Fitting a beta sheet against a helical face

How does a small protein hold on to a surface that mixes greasy and charged side chains? It has to cover the hydrocarbon closely without stranding a charge away from water. Our target, a nucleotide-diphospho-sugar transferase domain-containing protein from Cellvibrionales, poses this problem across a site made mostly of helices and loops.

Here is the target sequence: MSDLARLLHLRNLLEQGADAVIWLDADTLIIDRDWSPSMPEHSLLGAECWLQRNKRGKLEVKRQPHNAFMMFAKASPILDFLIHTTQSIIQRIDVDHIAPQVVGPKLLKALHPMADFDLEHKAAAMSTDLLVGLMEEDRDLLMFYRSAQLSPPASFNVCSSLHGIEAGVDLDLISNRVRQYLVDQK

And here is the starting design, a 69-residue minibinder: MSKKYAFIFKAHLEDDDSVDDGYVVLIIDGDDVSAHFFDNYDEVRRNVLPDDDIVVDNNTDITHDFRVK

A model of the two together, with the target as the first chain:
């Protein structure tokens, strides 16, 4: 339900005259307070560089869109489609019987090959391995992530519901380490 | 335990100099989501509808515009 409600709110703001609207999840770290996303032709979604260790213990990244940052211009055809598809899904399927990510990140990943949305690499999402690496100052892991990122992050969603360690994490410390290791030159 | 669903939408896909009419089909199977494009409804019948366990939700009254990267 929250996924539909956010999309409807964004469309309402566009109908009220906004040239573009931005959604940003509450668990997002603001890394560059001067950052303003560029106006997209139609739509712009956050892009994760999802760092993880594979079964062989080697570091790898996976790249896909995420919905913790979404920007829609007034002429965005994908916003109307996302609203219609989400409405159809929740009308047919009881929301208590589908996984929450089905109407969010998994839908976006499925649509990306055919949709007209662009990716904002400055709006990143934090994997568990990256969060732990920041907490432990694992320099090899952090250097690997820095070499794989396509842009220094301007915002970073911490994915609080996935990690289970959010209650003990000092977010100011994490923000400062993101700036130190993933943004600053040295 | 959970049913498999197919949500069918009518769509125009646009790239630079062409527009293709067709159908976007979202398949929801528990936690799995996939999206498929078919040029015509006969392809939907051939590839999607033979699944005996699938619940079909047809939403072709509205046509959606897409653009291909």
């Amino acid at each position: 339900m929250s996924d539909l409600a956010r999309l409807l709110h964004l469309r309402n703001l566009l109908e009220q005259g906004a040239d573009a609207v931005i959604w940003l999840d509450a668990d997002t770290l603001i890394i560059d307070r001067d950052w303003s996303p560029s106006m997209p032709e139609h739509s712009l979604l956050g892009a994760e560089c999802w760092l993880q260790r594979n079964k062989r213990g080697k570091l790898e990244v996976k790249r896909q869109p995420h919905n913790a940052f979404m920007m829609f211009a007034k002429a965005s055809p994908i916003l109307d489609f996302l609203i219609h598809t989400t409405q159809s899904i929740i009308q047919r399927i009881d929301v208590d019987h589908i996984a929450p990510q089905v109407v969010g990140p998994k839908l976006l990943k499925a649509l990306h090959p055919m949709a007209d949305f662009d990716l904002e690499h400055k709006a990143a999402a934090m994997s568990t391995d990256l969060l732990v690496g920041l907490m432990e100052e694992d320099r090899d892991l952090l250097m690997f992530y820095r070499s794989a990122q396509l842009s220094p992050p301007a915002s970073f969603n911490v994915c609080s519901s996935l990690h289970g360690i959010e209650a003990g994490v000092d977010l100011d410390l994490i923000s400062n380490r993101v700036r130190q290791y993933l943004v600053d030159q040295k | 335990m959970s049913k498999k669903y197919a949500f069918i939408f009518k769509a125009h896909l646009e790239d630079d100099d062409s527009v293709d009419d067709g159908y976007v089909v979202l398949i929801i199977d528990g936690d799995d989501v996939s999206a498929h494009f078919f040029d015509n409804y006969d392809e939907v019948r051939r590839n999607v509808l033979p699944d005996d366990d699938i619940v079909v939700d047809n939403n072709t009254d509205i046509t959606h515009d897409f653009r291909v990267k």

Every structure and binding outcome here is a computer prediction, with nothing measured.

The binder lays its strands across the site. Phe7 and Ile28 face the area around target Ile89 and Ile93, Phe9 and His64 face target Phe81 and His84, and Arg67 reaches target Glu41. Replacements are always in the binder, and each trial is built on and compared with the incumbent, the best design up to that point.

Trial 1 combines F7E, A35W and I62L, and predicted affinity falls sharply. In the incumbent, Phe7 on the first strand covers target Ser88, Ile89, Arg92 and Ile93, Ala35 on the fourth meets target Ala110, and loop residue Ile62 touches target His84. The variant cannot be placed reliably. A charge on a greasy patch and an indole in place of a methyl are both plausible causes.

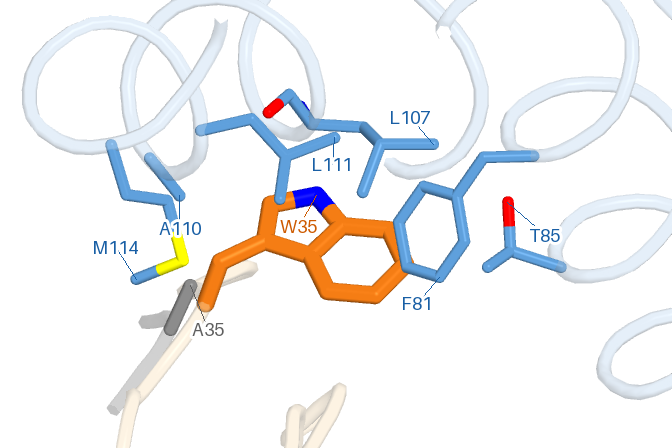
A35W laid onto the earlier design's pose near target Leu107, Ala110, Leu111 and Met114, with the old side chain gray, the new one orange and target residues blue. Throughout, dashed lines are the polar contacts of just the one model drawn; only those that persist from model to model count as bonds in the text.

With L13F, F37H and H64S in trial 2, predicted affinity is essentially unchanged. Strand positions 13 and 37 only graze target Met114, and Phe13 makes no lasting contact. On the sixth strand, Ser64 keeps target Phe81 but gives up histidine's packing and hydrogen bond with target His84. That bond seems dispensable here, and the incumbent stays.

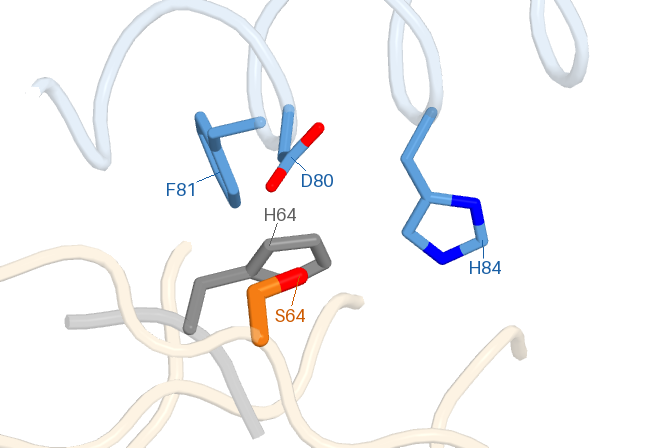
H64S with target Asp80, Phe81 and His84.

Trial 3 brings D32N, S34P and R67Y, which are expected to hurt badly. No trustworthy complex emerges. Asp32 and Ser34, on the fourth strand, have little contact to lose, but proline lacks the backbone NH that strands use for pairing. On the sixth strand, tyrosine cannot reproduce the salt bridge to target Glu41 made by Arg67, which also hydrogen bonds to target His42. Either could matter.

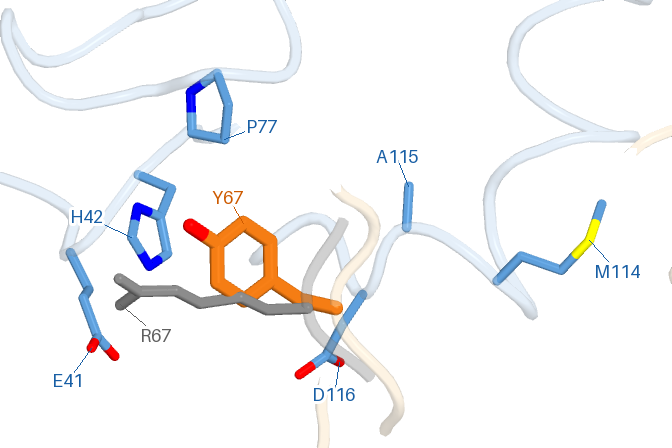
R67Y with target Glu41, His42 and Asp116.

Trial 4 makes D20T and I54V, and predicted affinity rises. Neither position, on the second and fifth strands, holds a steady target contact before or after. Elsewhere, Ala35 gains target Met114 and Asp65 gains target Pro77, while Phe66 leaves target Ile78. Threonine suits strands better than aspartate, so the sheet may settle differently, but the contacts offer no direct explanation. Both replacements enter the incumbent.

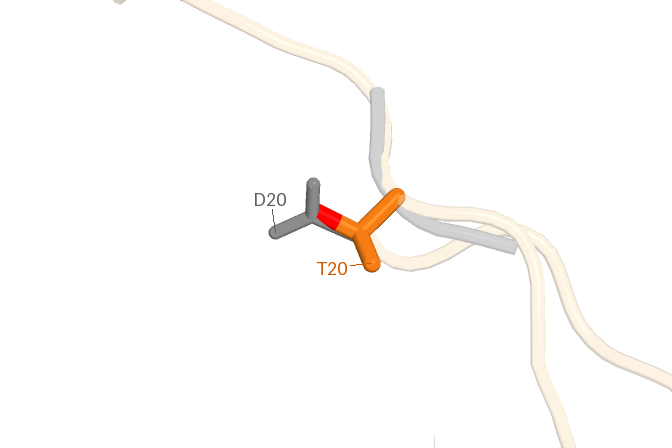
D20T, with no target residue close enough to be drawn.

For I28R and V56Y, in trial 5, the predicted effect is strongly negative. Ile28, on the third strand, nestles against target Ile89, Ile93 and Val102, which arginine only brushes. Tyr56 on the fifth strand turns a faint contact with target Arg92 into a backbone hydrogen bond, but Asp57 loses its salt bridge to that arginine. A charged group probably serves the hydrophobic cluster poorly.

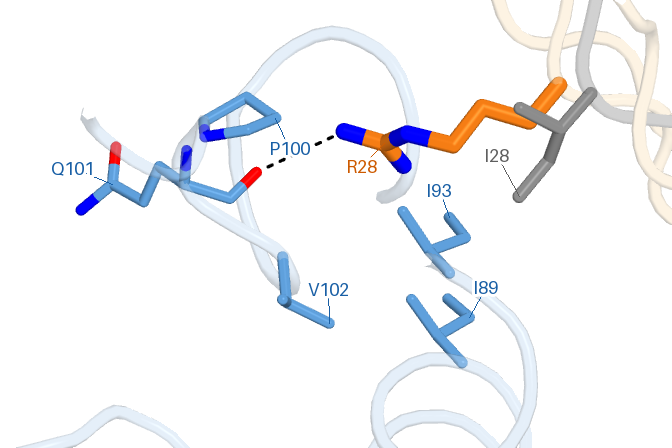
I28R with target Ile89, Ile93, Gln101 and Val102.

Trial 6 pairs F7L with A35T, and predicted affinity decreases. Leu7 retains only target Ile93 from the patch that the ring covers. Thr35 adds packing with target Leu111 and a hydrogen bond to the backbone of target Ala110, yet the pair still loses. I infer that position 7 needs breadth as well as greasiness.

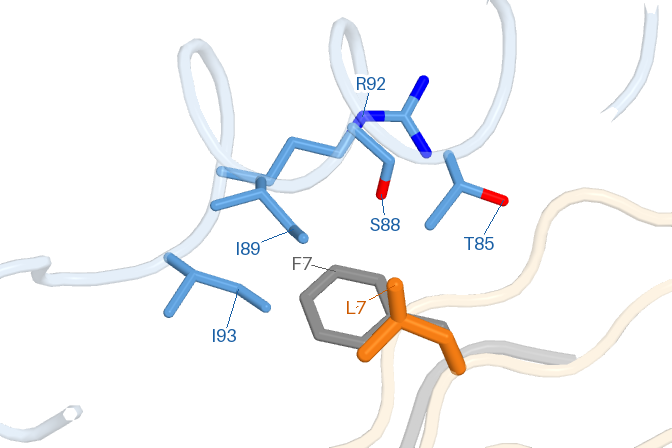
F7L with target Ser88, Ile89, Arg92 and Ile93.

N59Y and R67Q, in trial 7, are expected to hurt. In its loop, Tyr59 trades a hydrogen bond to target Ser88 for simple packing. Gln67 stays against target Asp116 but loses both the incumbent's backbone hydrogen bond there and the salt bridge to target Glu41. A neutral amide is presumably a poorer partner for these acids.

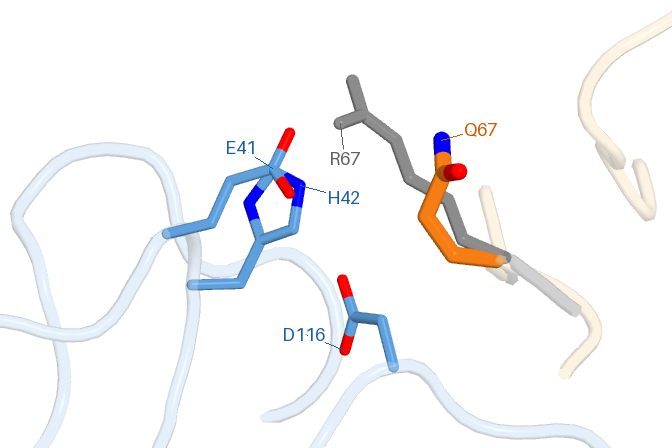
R67Q with target Glu41, His42 and Asp116.

Trial 8 tries L26W, A35K and D57E, and predicted affinity is much lower. Leu26, on the third strand, ordinarily fits against target Thr85 and Leu107, Ala35 against target Ala110 and Met114, and Asp57, on the fifth strand, against target Arg92. All three side chains grow, and the variant finds no dependable placement. Crowding is a reasonable guess, though we cannot say where.

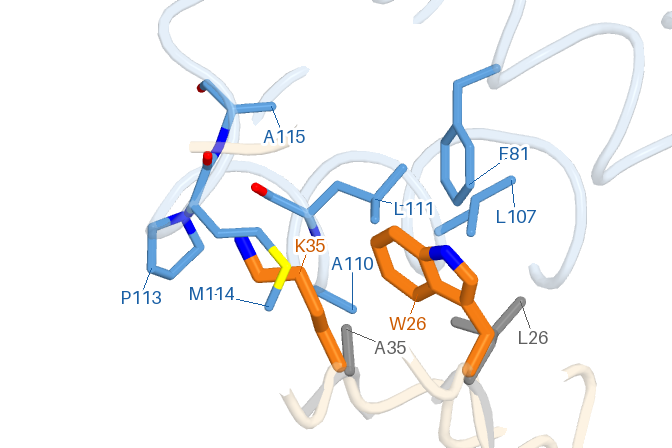
L26W and A35K laid onto the earlier design's pose near target Phe81, Leu107, Ala110 and Met114.

In trial 9, with F7K, V24G and R67S, predicted affinity falls steeply. Lys7 leaves the ring's patch for target Phe81 and Thr85, while Phe9 loses target His84 and Thr85. Gly24, on the third strand, has almost none of valine's contact with target Met114. Ser67 makes a backbone hydrogen bond with target Ala115 but loses the Glu41 salt bridge. The damage appears to be spread across the interface.

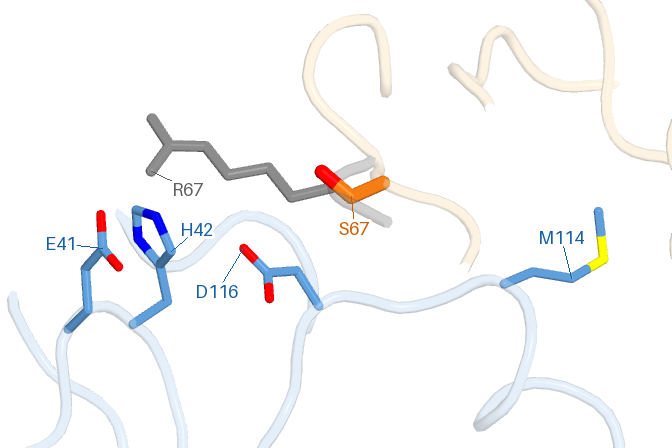
R67S with target Glu41, His42, Met114 and Asp116.

Trial 10 introduces F9M and V68I, and the predicted effect is negative. Met9 on the first strand still meets target Phe81, His84 and Thr85, and Ile68 in the tail still meets target Met114. However, Asn59 and His64 lose their hydrogen bonds, and Ala35 loses target Met114. Perhaps a rigid ring seats the sheet better than flexible methionine does.

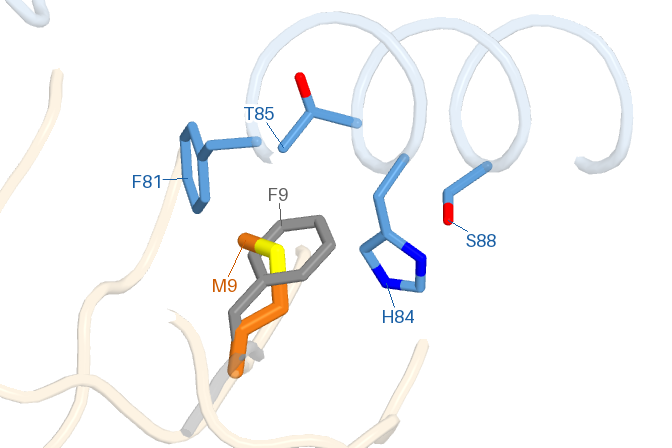
F9M with target Phe81, His84, Thr85 and Ser88.

Predicted affinity is lower in trial 11, which combines I28L, V55W and I62Y. Leu28 keeps target Ile89 and Val102 but misses Ile93. Trp55 on the fifth strand only skims target Arg92, as valine does, and Tyr62 touches target His84, as isoleucine does. The larger rings find no new partners, and even an isomer at 28 may fit less well.

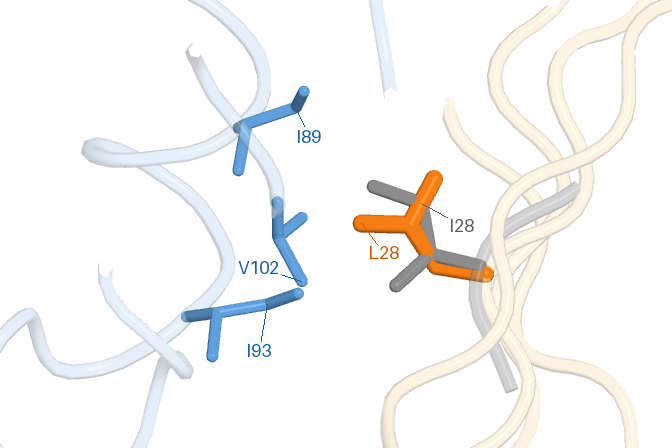
I28L with target Ile89, Ile93 and Val102.

Trial 12 makes F7E, D31S and R67D, and predicted affinity decreases greatly. The binder's position becomes too uncertain to read contacts. Loop residue Asp31 bonds to target Lys106 through the backbone, which serine could in principle preserve. The likelier culprits are the new acids, one replacing the ring over target Ile89 and Ile93, the other facing target Glu41 and Asp116.

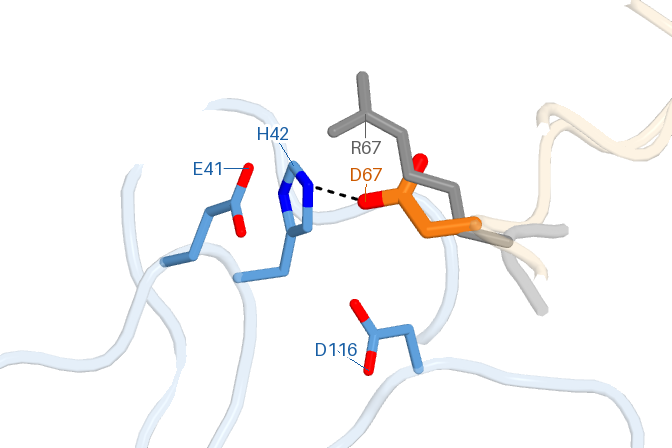
R67D with target Glu41, His42 and Asp116.

Trial 13 offers I28T and H64Y, and predicted affinity falls. Tyr64 keeps histidine's contacts, including the hydrogen bond to target His84, and adds target Asp80. Thr28, however, loses target Ile89 and scarcely reaches Ile93 and Val102. Threonine branches like isoleucine but is shorter and more polar, so it probably leaves the cluster underfilled.

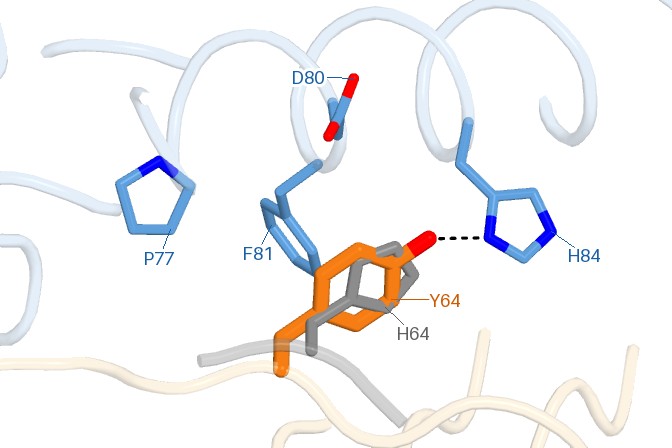
H64Y with target Asp80, Phe81 and His84.

For I28M and A35K, trial 14, the predicted effect is negative. Met28, like leucine, holds target Ile89 and Val102 without Ile93, and nearby Leu26 loses target Leu107. Lys35 keeps alanine's partners, target Ala110 and Met114. So lysine can be accommodated there, and probably does not by itself explain the severity of trial 8.

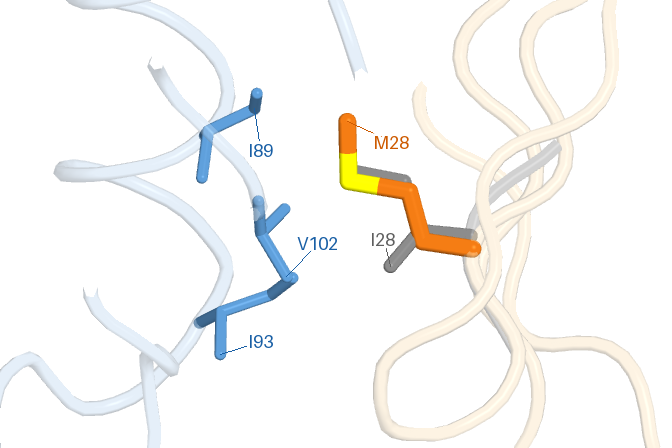
I28M with target Ile89, Ile93 and Val102.

I28E and V33I, in trial 15, are expected to hurt severely. Glu28 abandons the hydrophobic cluster for a salt bridge with target Arg92 and contact with target Pro100. Ile33, on the fourth strand, keeps target Lys106 and Leu107 but loses Val102, while Tyr5 and Phe7 both lose target Ile93. An ion pair seems poor compensation for so much packing.

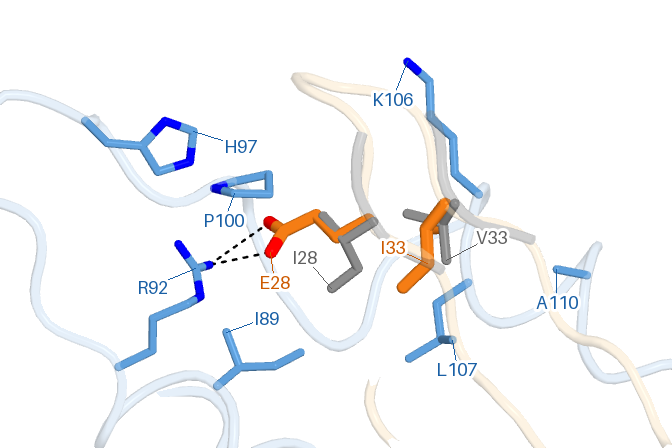
V33I and I28E with target Ile89, Arg92, Pro100, Lys106 and Leu107.

Trial 16 makes D57N and N59G, and predicted affinity decreases. Asn57 still touches target Arg92, but a neutral hydrogen bond replaces the salt bridge. Gly59 gives up the bond to target Ser88, and His64 loses its bond to target His84. Weaker charge pairing or a floppier loop could be responsible.

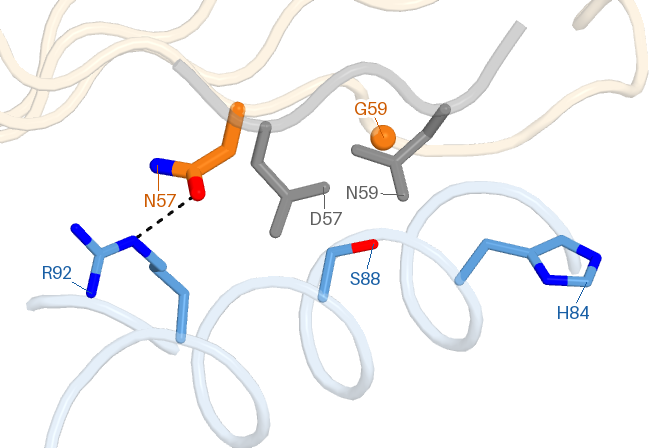
D57N and N59G with target His84, Ser88 and Arg92.

With L26I, N59D and I62K in trial 17, predicted affinity increases. Ile26 keeps target Leu107 and exchanges target Thr85 for the more hydrophobic Phe81. Lys62 swaps packing against target His84 for a salt bridge with target Asp80. Asp59 has no steady contact, so its predecessor's bond to target Ser88 appears expendable. Better packing and an added ion pair are both plausible contributors, though neither is tested alone. All three replacements join the incumbent.

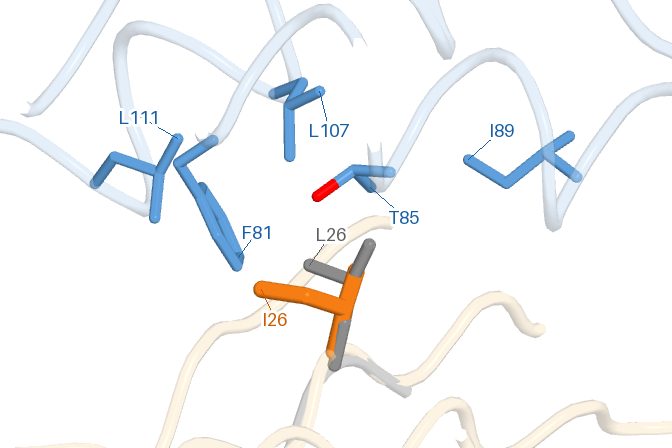
L26I with target Phe81, Thr85 and Leu107.

Trial 18 pairs F7Q with H36Y, and predicted affinity is far lower. Position 36, on the fourth strand, hardly reaches target Met114 with either side chain. Gln7 still meets target Ser88, Ile89 and Ile93 but loses Arg92. Ile28 also loses target Ile93, and the salt bridge from Lys62 to target Asp80 disappears. An amide probably cannot supply the broad nonpolar face of the ring.

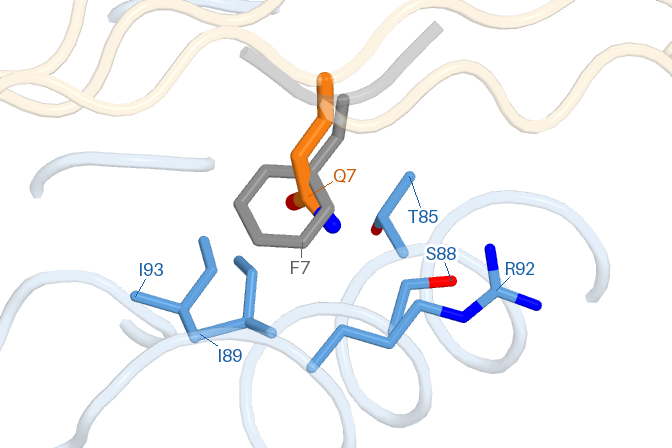
F7Q with target Ser88, Ile89, Arg92 and Ile93.

The best design overall comes from trial 17 and carries D20T, L26I, I54V, N59D and I62K. Its interface is modelled with confidence, and its predicted affinity is much higher than that of the starting design.

Its sequence is: MSKKYAFIFKAHLEDDDSVTDGYVVIIIDGDDVSAHFFDNYDEVRRNVLPDDDVVVDNDTDKTHDFRVK

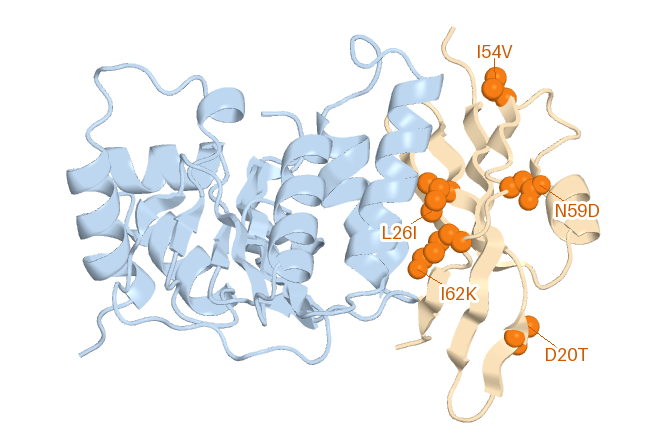
The whole final complex, with the target pale blue, the binder pale orange and side chains that differ from the start as orange spheres.

So what does this target want? Since replacements always come in groups, each preference is an inference. The predictions favor a closely fitted hydrophobic center, above all Phe7 over target Ser88, Ile89, Arg92 and Ile93, and Ile28 against target Ile89, Ile93 and Val102. Every variant that changes either is predicted to bind less well. Around them, the favored design has an aromatic ring at 9 and isoleucine at 26 against target Phe81, valines at 24 and 33 against target Met114 and Leu107 respectively, and a small alanine at 35 against target Ala110.

At the rim, the predictions favor positive side chains opposite the target's acids, with Lys62 near Asp80 and Arg67 near Glu41 and Asp116. Position 64 appears more forgiving. They disfavor charged or polar groups at 7 and 28, loss of the positive charge at 67, tryptophan at 26 or 35, and proline within the fourth strand.